Nanobody design against a Bacteroidota DNA-binding response regulator

The chemical problem at this site was to cover nonpolar helical side chains lying among charged residues, next to a strand whose backbone offered hydrogen bonds. The target was a DNA-binding response regulator from Bacteroidota, and the binder was a nanobody, numbered sequentially along its chain. All structures and shifts in binding were computed, and none was confirmed by measurement.

Target sequence: MIRILLIDDHPIISKGIQEMFRGRRDGVCLTCHTDTVDNAIRKFGEDRFNLVLLDLFLGSNSDPIDNIRRIKEAYPHSPVVIFSTESREIWKIKTLSAGADGYIEKVADAREIKQVLSGITQAFAERKKNAESATGRSPDKISVTKSDLILSDGQLEILRLMRKGCQQKEIAVLMDMKLSGVEKSLRQMREKLRVGTTIELVVKCIKIGLLP

Starting nanobody: QVQLQESGGGLVAAGGSLRLSCAASGNTSGIYSMGWYRQAPGKERELVASIFTSGYTTYADSVKGRFTISRDNAKNTVYLAMASLKPEDTAVYYCAAFLGYTGPSFVIFNRDPAYWGQGTQVTVSS

Computed backbone of the complex, before any changes:
């Protein structure tokens, strides 16, 4: 379940997000909303949400880059996704370099928004699931996608950890595997999906539904 | 894939200057940013400077005003000009490359480097 803290000073945006994601079947809900970074930090702890959706321009007196840094400092375990009408490339780069994990233009439709947010939430959900099942989780072979491409449970777990930003060495430790085994699995997945890089692999798997 | 090769490290007196180079080769598509990390003995690796494909640059507070990152697109090479060096700048310096994905109305950026160089030692003597 994606639980959103929305920081946006336009009430129509909060209403729009609520209307886009009404049912529990979407896996997305707006749990906290406020109009400034100061109000957010004062009112809400990380127990209330697992993702921050941050408007780029919060009124005439706020510095967008400072806002991102303050949110990352206050909420170090929560991804920060910029949600803005601003489409210029320089702002996307500035915000990502300041610590944002993604950038969504407000012209994006509900499917695009859900796709990005679901990708980020999947990484956090897999971390929690792995911690709970560290005591000997059996390897299931069943694909979780509607694709005719079938990946083993071990391959899916490697991919989920890659999405979370884990390095291959960390994945080897977490899964009790040799590093060469992780590298071989990634190569096999890249060949199967006909992609050249690991990030292309992750993105293609999100696009075709192998990583919901 | 991508190979990153650093050069330009060495021993220098405090107050001196060095220029590090990182040549990238292979399939560089998908690289959204390149940067320099450093790791002093007993410390974690830290990002000191980065440059995005747009030319936008970032710096750690500890090196602002002393270090300059730049890019030569013709040579596929990123440089770190280090001036006013201090003993605290002593570290192994690593070149890194970062991947990103740009969709129609969104960007996802992987903040962990996908590729690393082997490192070059910079030692600043008192």
């Amino acid at each position: 379940m994606i639980r959103i803290l929305l920081i946006d000073d336009h009430p129509i945006i909060s209403k729009g997000i609520q209307e886009m994601f009404r049912g529990r079947r979407d896996g997305v809900c707006l749990t906290c909303h406020t109009d400034t970074v100061d109000n957010a930090i004062r009112k809400f702890g990380e127990d209330r949400f697992n993702l921050v959706l941050l408007d780029l321009f919060l009124g005439s007196n706020s510095d967008p880059i400072d806002n991102i840094r303050r949110i990352k400092e206050a909420y170090p375990h929560s991804p920060v996704v910029i949600f803005s009408t601003e489409s210029r490339e320089i702002w996307k780069i500035k915000t990502l370099s300041a610590g944002a994990d993604g950038y969504i233009e407000k012209v994006a439709d509900a499917r695009e928004i859900k796709q990005v947010l679901s990708g980020i939430t999947q990484a956090f959900a897999e971390r929690k699931k792995n911690a709970e099942s560290a005591t000997g989780r059996s390897p299931d072979k069943i694909s979780v996608t509607k694709s005719d491409l079938i990946l083993s449970d071990g391959q899916l777990e490697i991919l989920r950890l890659m999405r979370k930003g884990c390095q291959q060495k960390e994945i080897a430790v977490l899964m009790d595997m040799k590093l060469s085994g992780v590298e071989k699995s990634l190569r096999q997945m890249r060949e199967k999906l006909r992609v050249g890089t690991t990030i292309e692999l992750v993105v293609k798997c999100i696009k075709i539904g192998l990583l919901p | 894939q991508v190979q990153l090769q650093e050069s330009g490290g060495g021993l220098v007196a405090a107050g001196g200057s060095l220029r590090l180079s990182c040549a990238a080769s292979g399939n560089t598509s998908g690289i959204y940013s390149m940067g320099w990390y450093r790791q002093a003995p007993g410390k974690e690796r830290e990002l000191v400077a980065s440059i995005f494909t747009s030319g936008y640059t970032t710096y750690a507070d500890s090196v602002k005003g002393r270090f300059t990152i730049s890019r030569d697109n013709a040579k596929n090479t990123v440089y770190l000009a280090m001036a006013s060096l201090k003993p605290e700048d002593t570290a192994v310096y690593y070149c890194a490359a970062f991947l990103g994905y740009t969709g129609p109305s969104f960007v996802i950026f992987n903040r962990d480097p996908a590729y690393w160089g082997q490192g070059t030692q910079v030692t600043v003597s008192s």

At the start, binder CDR1 and CDR2 lay against the target helix carrying E89, I93 and S97, while CDR3 paired with the backbone of target Y103 and E105.

1. Computed Y32E vs. the running best, the starting design: negative for binding. In CDR1, the tyrosine had hydrogen-bonded to target E89 and packed on I93. The variant could not be placed reliably, perhaps because glutamate removed the ring and brought negative charge near E89.

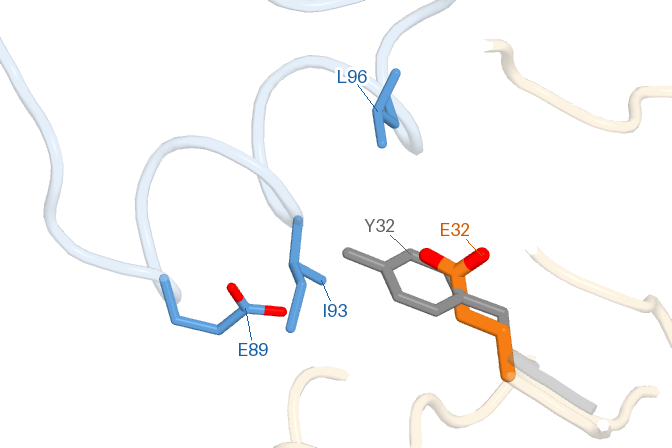
Y32E overlaid on the earlier pose near target E89, I93 and L96, with the old side chain gray, the new one orange and target residues blue. The close-ups each come from a single predicted structure, whose polar contacts are dashed; the text counts only contacts that most of the models share.

2. What happened to predicted binding with T58V was that it went down. This CDR2 threonine had only grazed target S97, yet replacing its hydroxyl with a methyl left the pose uncertain. So faint a contact did not explain the loss.

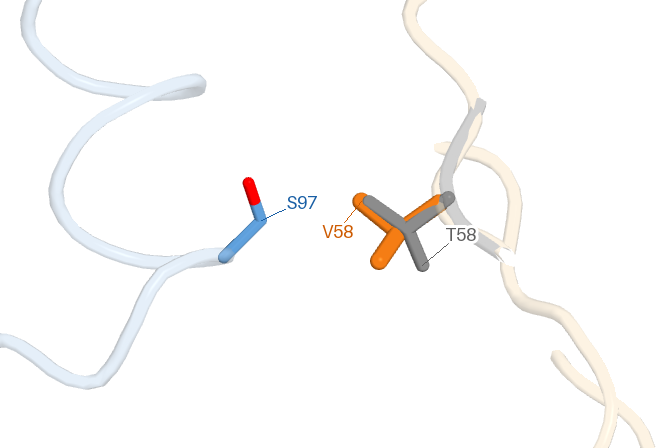
T58V overlaid on the earlier pose beside target S97.

3. Honestly, the S105H mutant looked like an improvement in predicted binding. Like serine, the CDR3 histidine paired with the backbone of target E105 and packed on A108, but it also reached target V107 and hydrogen-bonded to E112. A larger polar ring seemed to suit this partly acidic patch. The change was kept.

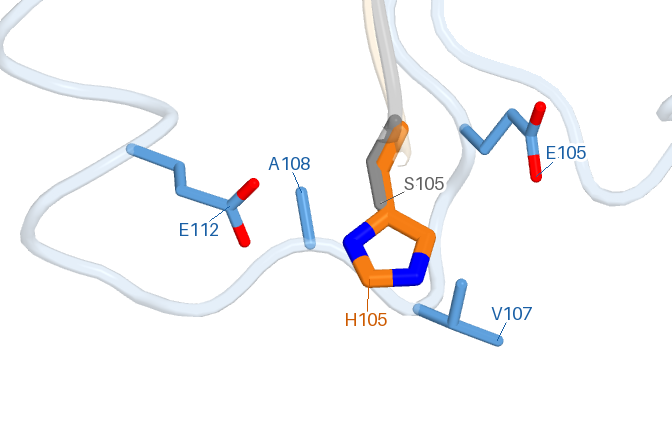
S105H with target E105, V107, A108 and E112.

4. The binder bearing G30N, F52Y and T58V was predicted to outperform the running best. In CDR2, Y52 retained the packing on target I93 and added a hydrogen bond to S97. The pose shifted, bringing V58 onto target I142 and V144 and the framework against G136 and R137. Position 30, in CDR1, had no lasting contact before or after. All three changes were carried forward, including the valine that had lost on its own, but none could be credited individually.

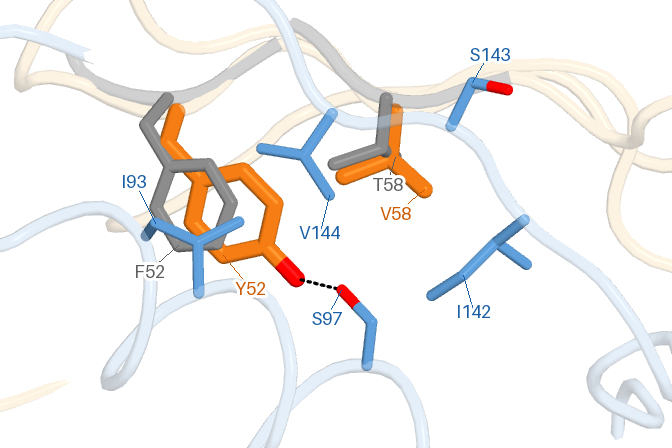
T58V and F52Y, with the old binder overlaid on the new pose, near target I93, S97, I142 and V144.

5. Flag on H105S: possible large loss of predicted affinity. The reversion removed the ring that had touched target V107 and hydrogen-bonded to E112, and no dependable pose remained. This supported the reading of trial 3.

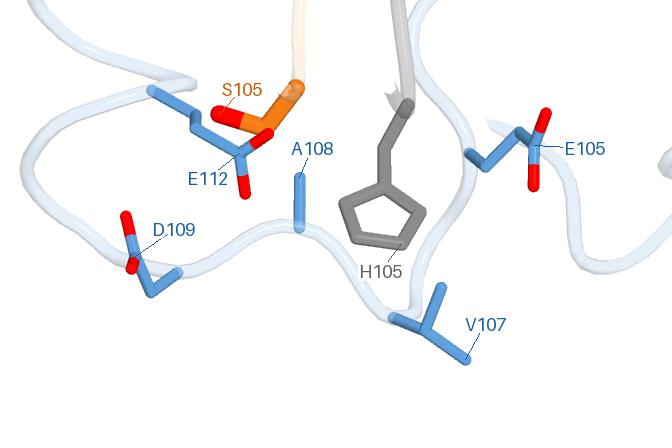
H105S overlaid on the earlier pose near target E105, V107, A108 and E112.

6. Y56R, V58E and Y59Q together greatly weakened predicted binding. In CDR2, Y56 had covered target I90, I93 and neighbors, V58 had packed on I142 and V144, and Y59 had paired with the S143 backbone. The variant's placement was unresolved. Putting charges on nonpolar surfaces was a plausible cause, though the changes were not separated.

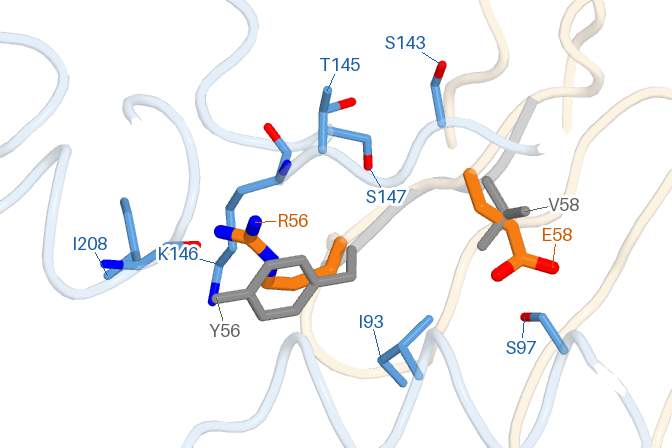
Y56R and V58E overlaid on the earlier pose near target I93, S97, S143 and K146.

7. Computed N110L vs. the running best: positive for binding. The CDR3 asparagine had made no persistent contact, whereas leucine packed on target V203 and K207, probably supplying nonpolar surface that this helix could use. The pose shifted, and the framework left target G136 and R137. Binder N30 now packed on target I206 and hydrogen-bonded to R163 and the L211 backbone. This became the running best.

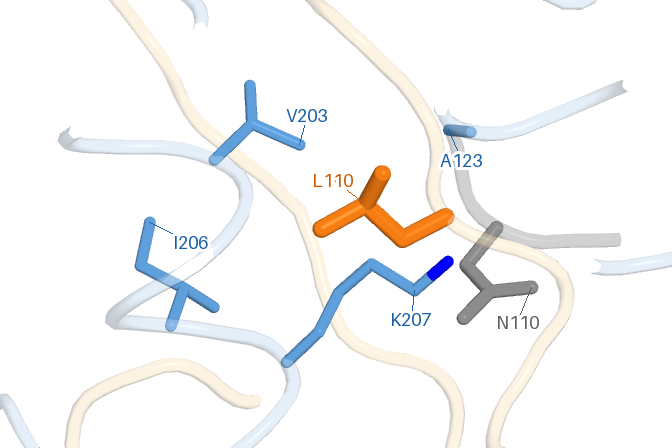
N110L, with the old binder overlaid on the new pose, near target A123, V203, I206 and K207.

8. What happened to predicted binding with F106D was that it fell steeply. The CDR3 phenylalanine had nestled among target I104, E112, V116 and I199. Aspartate merely brushed E105, in a different pose. A small anion was presumably ill suited to a largely nonpolar pocket bordered by glutamate.

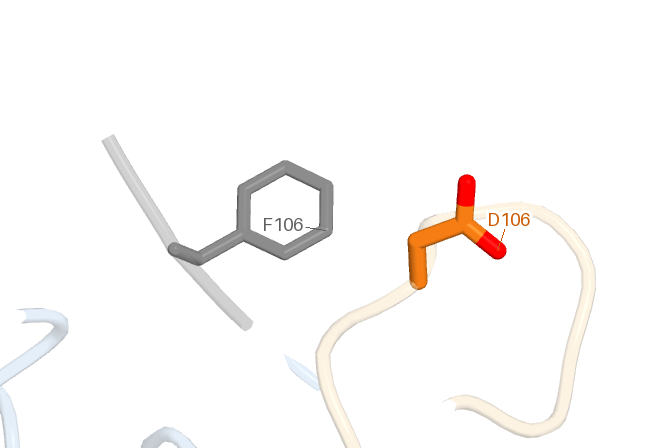
F106D, with the old binder overlaid on the new pose and no target residue near enough to draw.

9. Honestly, the S54N mutant looked like a big step backward in predicted binding. The CDR2 serine had rested on target E89, while asparagine met I93 instead. Some contacts formed elsewhere, but binder F109 and R111 lost their bonds to target D101. The larger amide may have disturbed the seating of the binder.

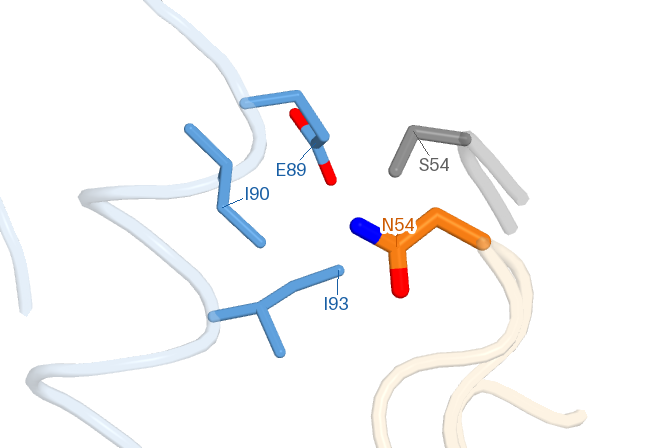
S54N with target E89, I90 and I93.

10. The binder bearing Y101F, P104L and R111D, all in CDR3, was predicted to underperform the running best by a wide margin. Y101 had packed on target R163, I199, V202 and I206, P104 had made only glancing contacts, and R111 had formed a salt bridge with target D101. No trustworthy pose emerged. Charge reversal beside D101 was one suspect, but blame could not be assigned.

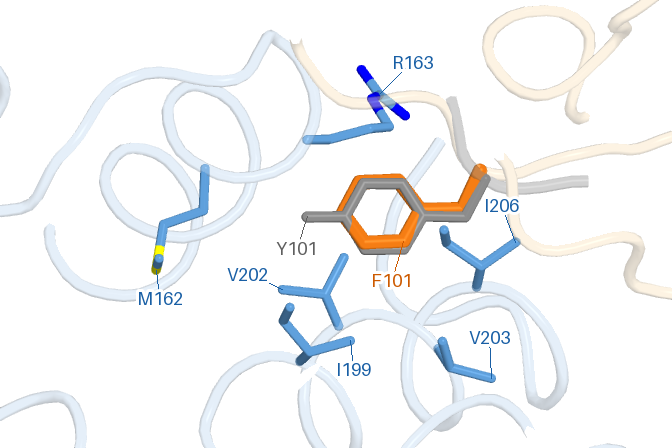
Y101F with target R163, I199, V202 and I206.

11. Flag on S54G, H105S and F106Y: possible major drop in predicted affinity. In a shifted pose, G54 lost target E89, S105 kept its backbone pairing but lost V107 and E112, and Y106 held I104 and V116 but not E112 or I199. H105S had already been costly alone, so the cost of the other two remained unclear.

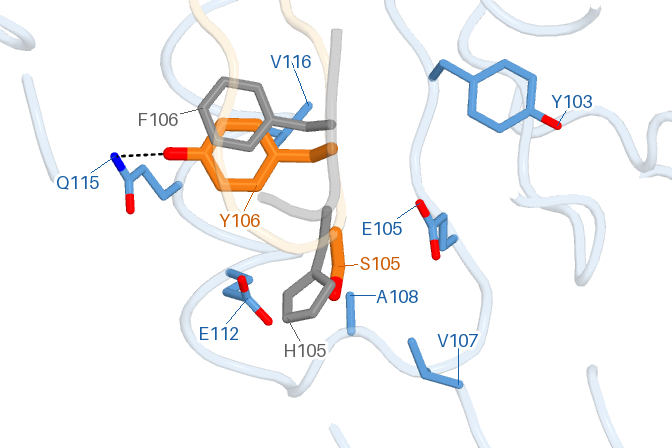
H105S and F106Y with target E105, V107, E112 and V116.

12. Y52V, Y56N and T102D sharply weakened modelled binding. V52 kept target I93 and met E89 but lost S97, while N56 gave up I90, I93 and K94 and only skimmed E89. In CDR3, position 102 lost a marginal contact with target R163. The pose shifted, and binder L99 and Y101 left target I206. Removing two rings probably left the I93 helix poorly covered, although no change was isolated.

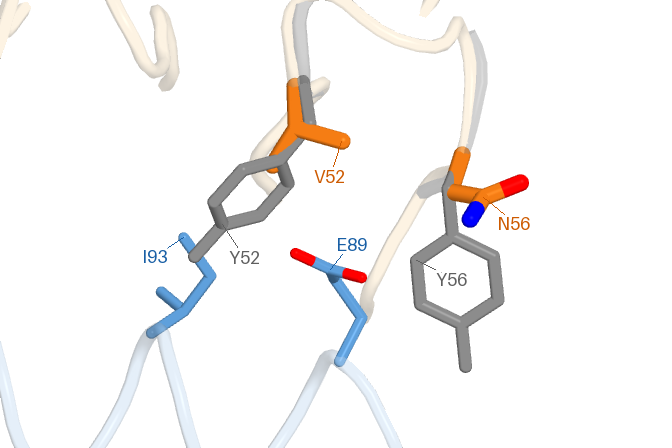
Y56N and Y52V, with the old binder overlaid on the new pose, near target E89 and I93.

13. Computed L110S vs. the running best: strongly negative for binding. Serine did not replace the leucine's packing on target V203 and K207. The pose moved, and binder N30 lost the contacts gained in trial 7. With both asparagine and serine faring worse, this position appeared to need nonpolar bulk.

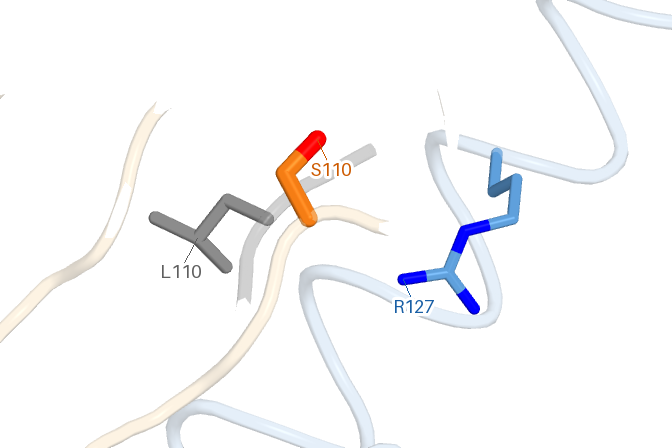
L110S, with the old binder overlaid on the new pose, near target R127.

14. What happened to predicted binding with R111I was that it dropped a long way. Arginine had hydrogen-bonded to the backbone of target L96 and A100 and formed a salt bridge with D101. Isoleucine only packed on target R127. The polar network evidently outweighed any repulsion between the two arginines.

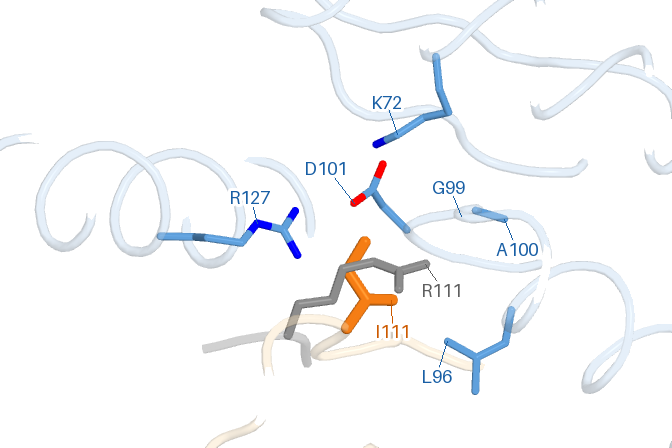
R111I with target L96, A100, D101 and R127.

15. Honestly, the V107T mutant looked like a wash for predicted binding. In CDR3, both residues packed on target L96 and paired with the Y103 backbone, probably because they share a branched shape. Valine stayed.

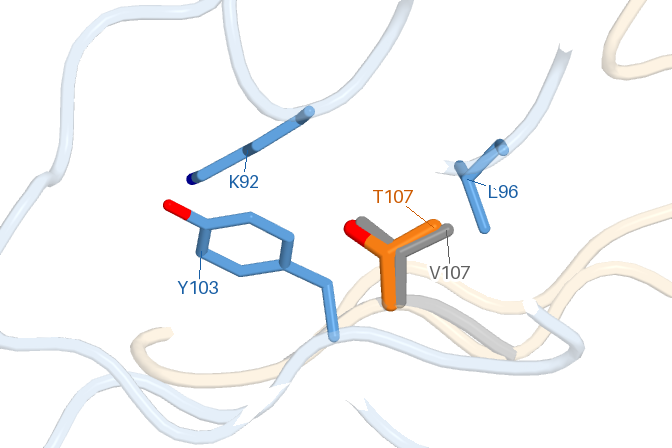
V107T with target K92, L96 and Y103.

16. The binder bearing Y101F was predicted to fall far short of the running best. Phenylalanine touched target V203 in place of R163, I199, V202 and I206, and binder N30 and L99 also lost I206. The hydroxyl may have helped position the ring, although no hydrogen bond was seen for it. This change could by itself have accounted for trial 10.

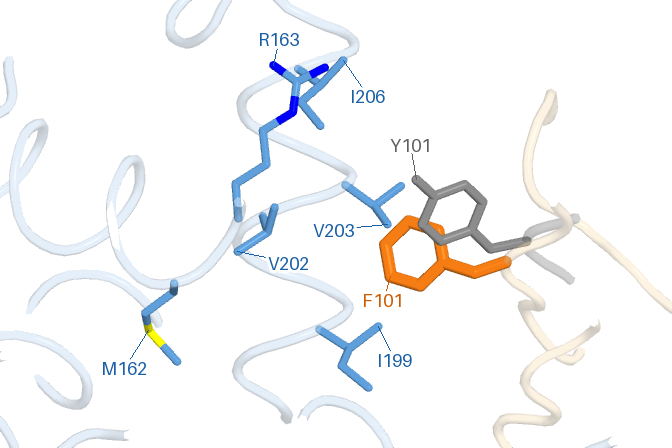
Y101F with target R163, I199, V202, V203 and I206.

17. Flag on Y32F: possible severe loss of predicted affinity. In the running best, Y32 simply packed on target L96, so the contacts did not explain why phenylalanine left the pose in doubt. Tyrosine had beaten both replacements, suggesting that ring and hydroxyl both mattered.

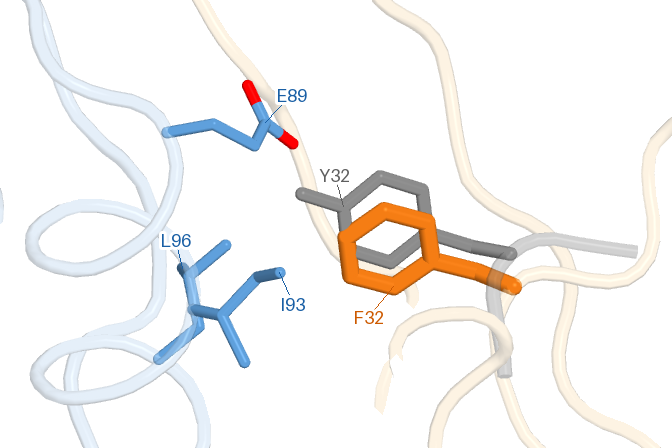
Y32F with target E89, I93 and L96.

The best design overall came from trial 7 and carried G30N, F52Y, T58V, S105H and N110L. It was predicted to bind far better than the start, with a confidently modelled interface.

Final nanobody: QVQLQESGGGLVAAGGSLRLSCAASGNTSNIYSMGWYRQAPGKERELVASIYTSGYTVYADSVKGRFTISRDNAKNTVYLAMASLKPEDTAVYYCAAFLGYTGPHFVIFLRDPAYWGQGTQVTVSS

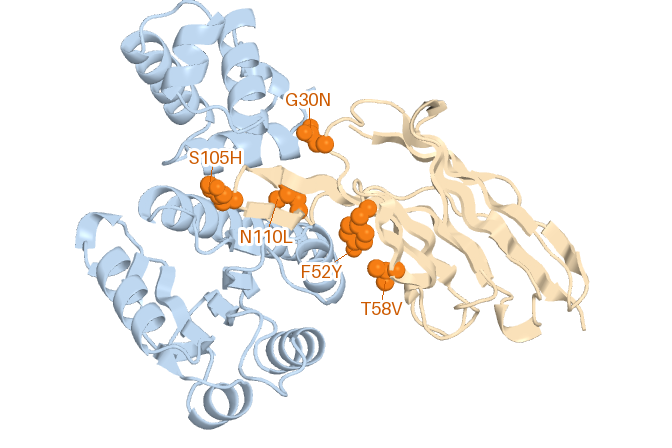
The final complex, with the target pale blue, the binder pale orange and side chains that differ from the start as orange spheres.

For this target, the predictions favored an interface carried mainly by CDR3. Binder Y101 and L110 covered the helix running from target I199 to K207, and F106 filled the pocket by I104 and V116. Polar anchors came from binder H105, at target E112, and R111, at target D101. Binder position 107 paired with the target strand and accepted valine or threonine. Outside CDR3, the favored design had Y32, Y52, S54 and Y56 along the target helix from E89 to S97, with N30 reaching R163 and L211, though the individual worth of N30, Y52 and Y56 was untested.

The predictions argued against acids at binder positions 32 and 106, serine at 105, small polar residues at 110, asparagine at 54 and removal of the arginine at 111. Even dropping the tyrosine hydroxyl at 32 or 101 was predicted to be costly.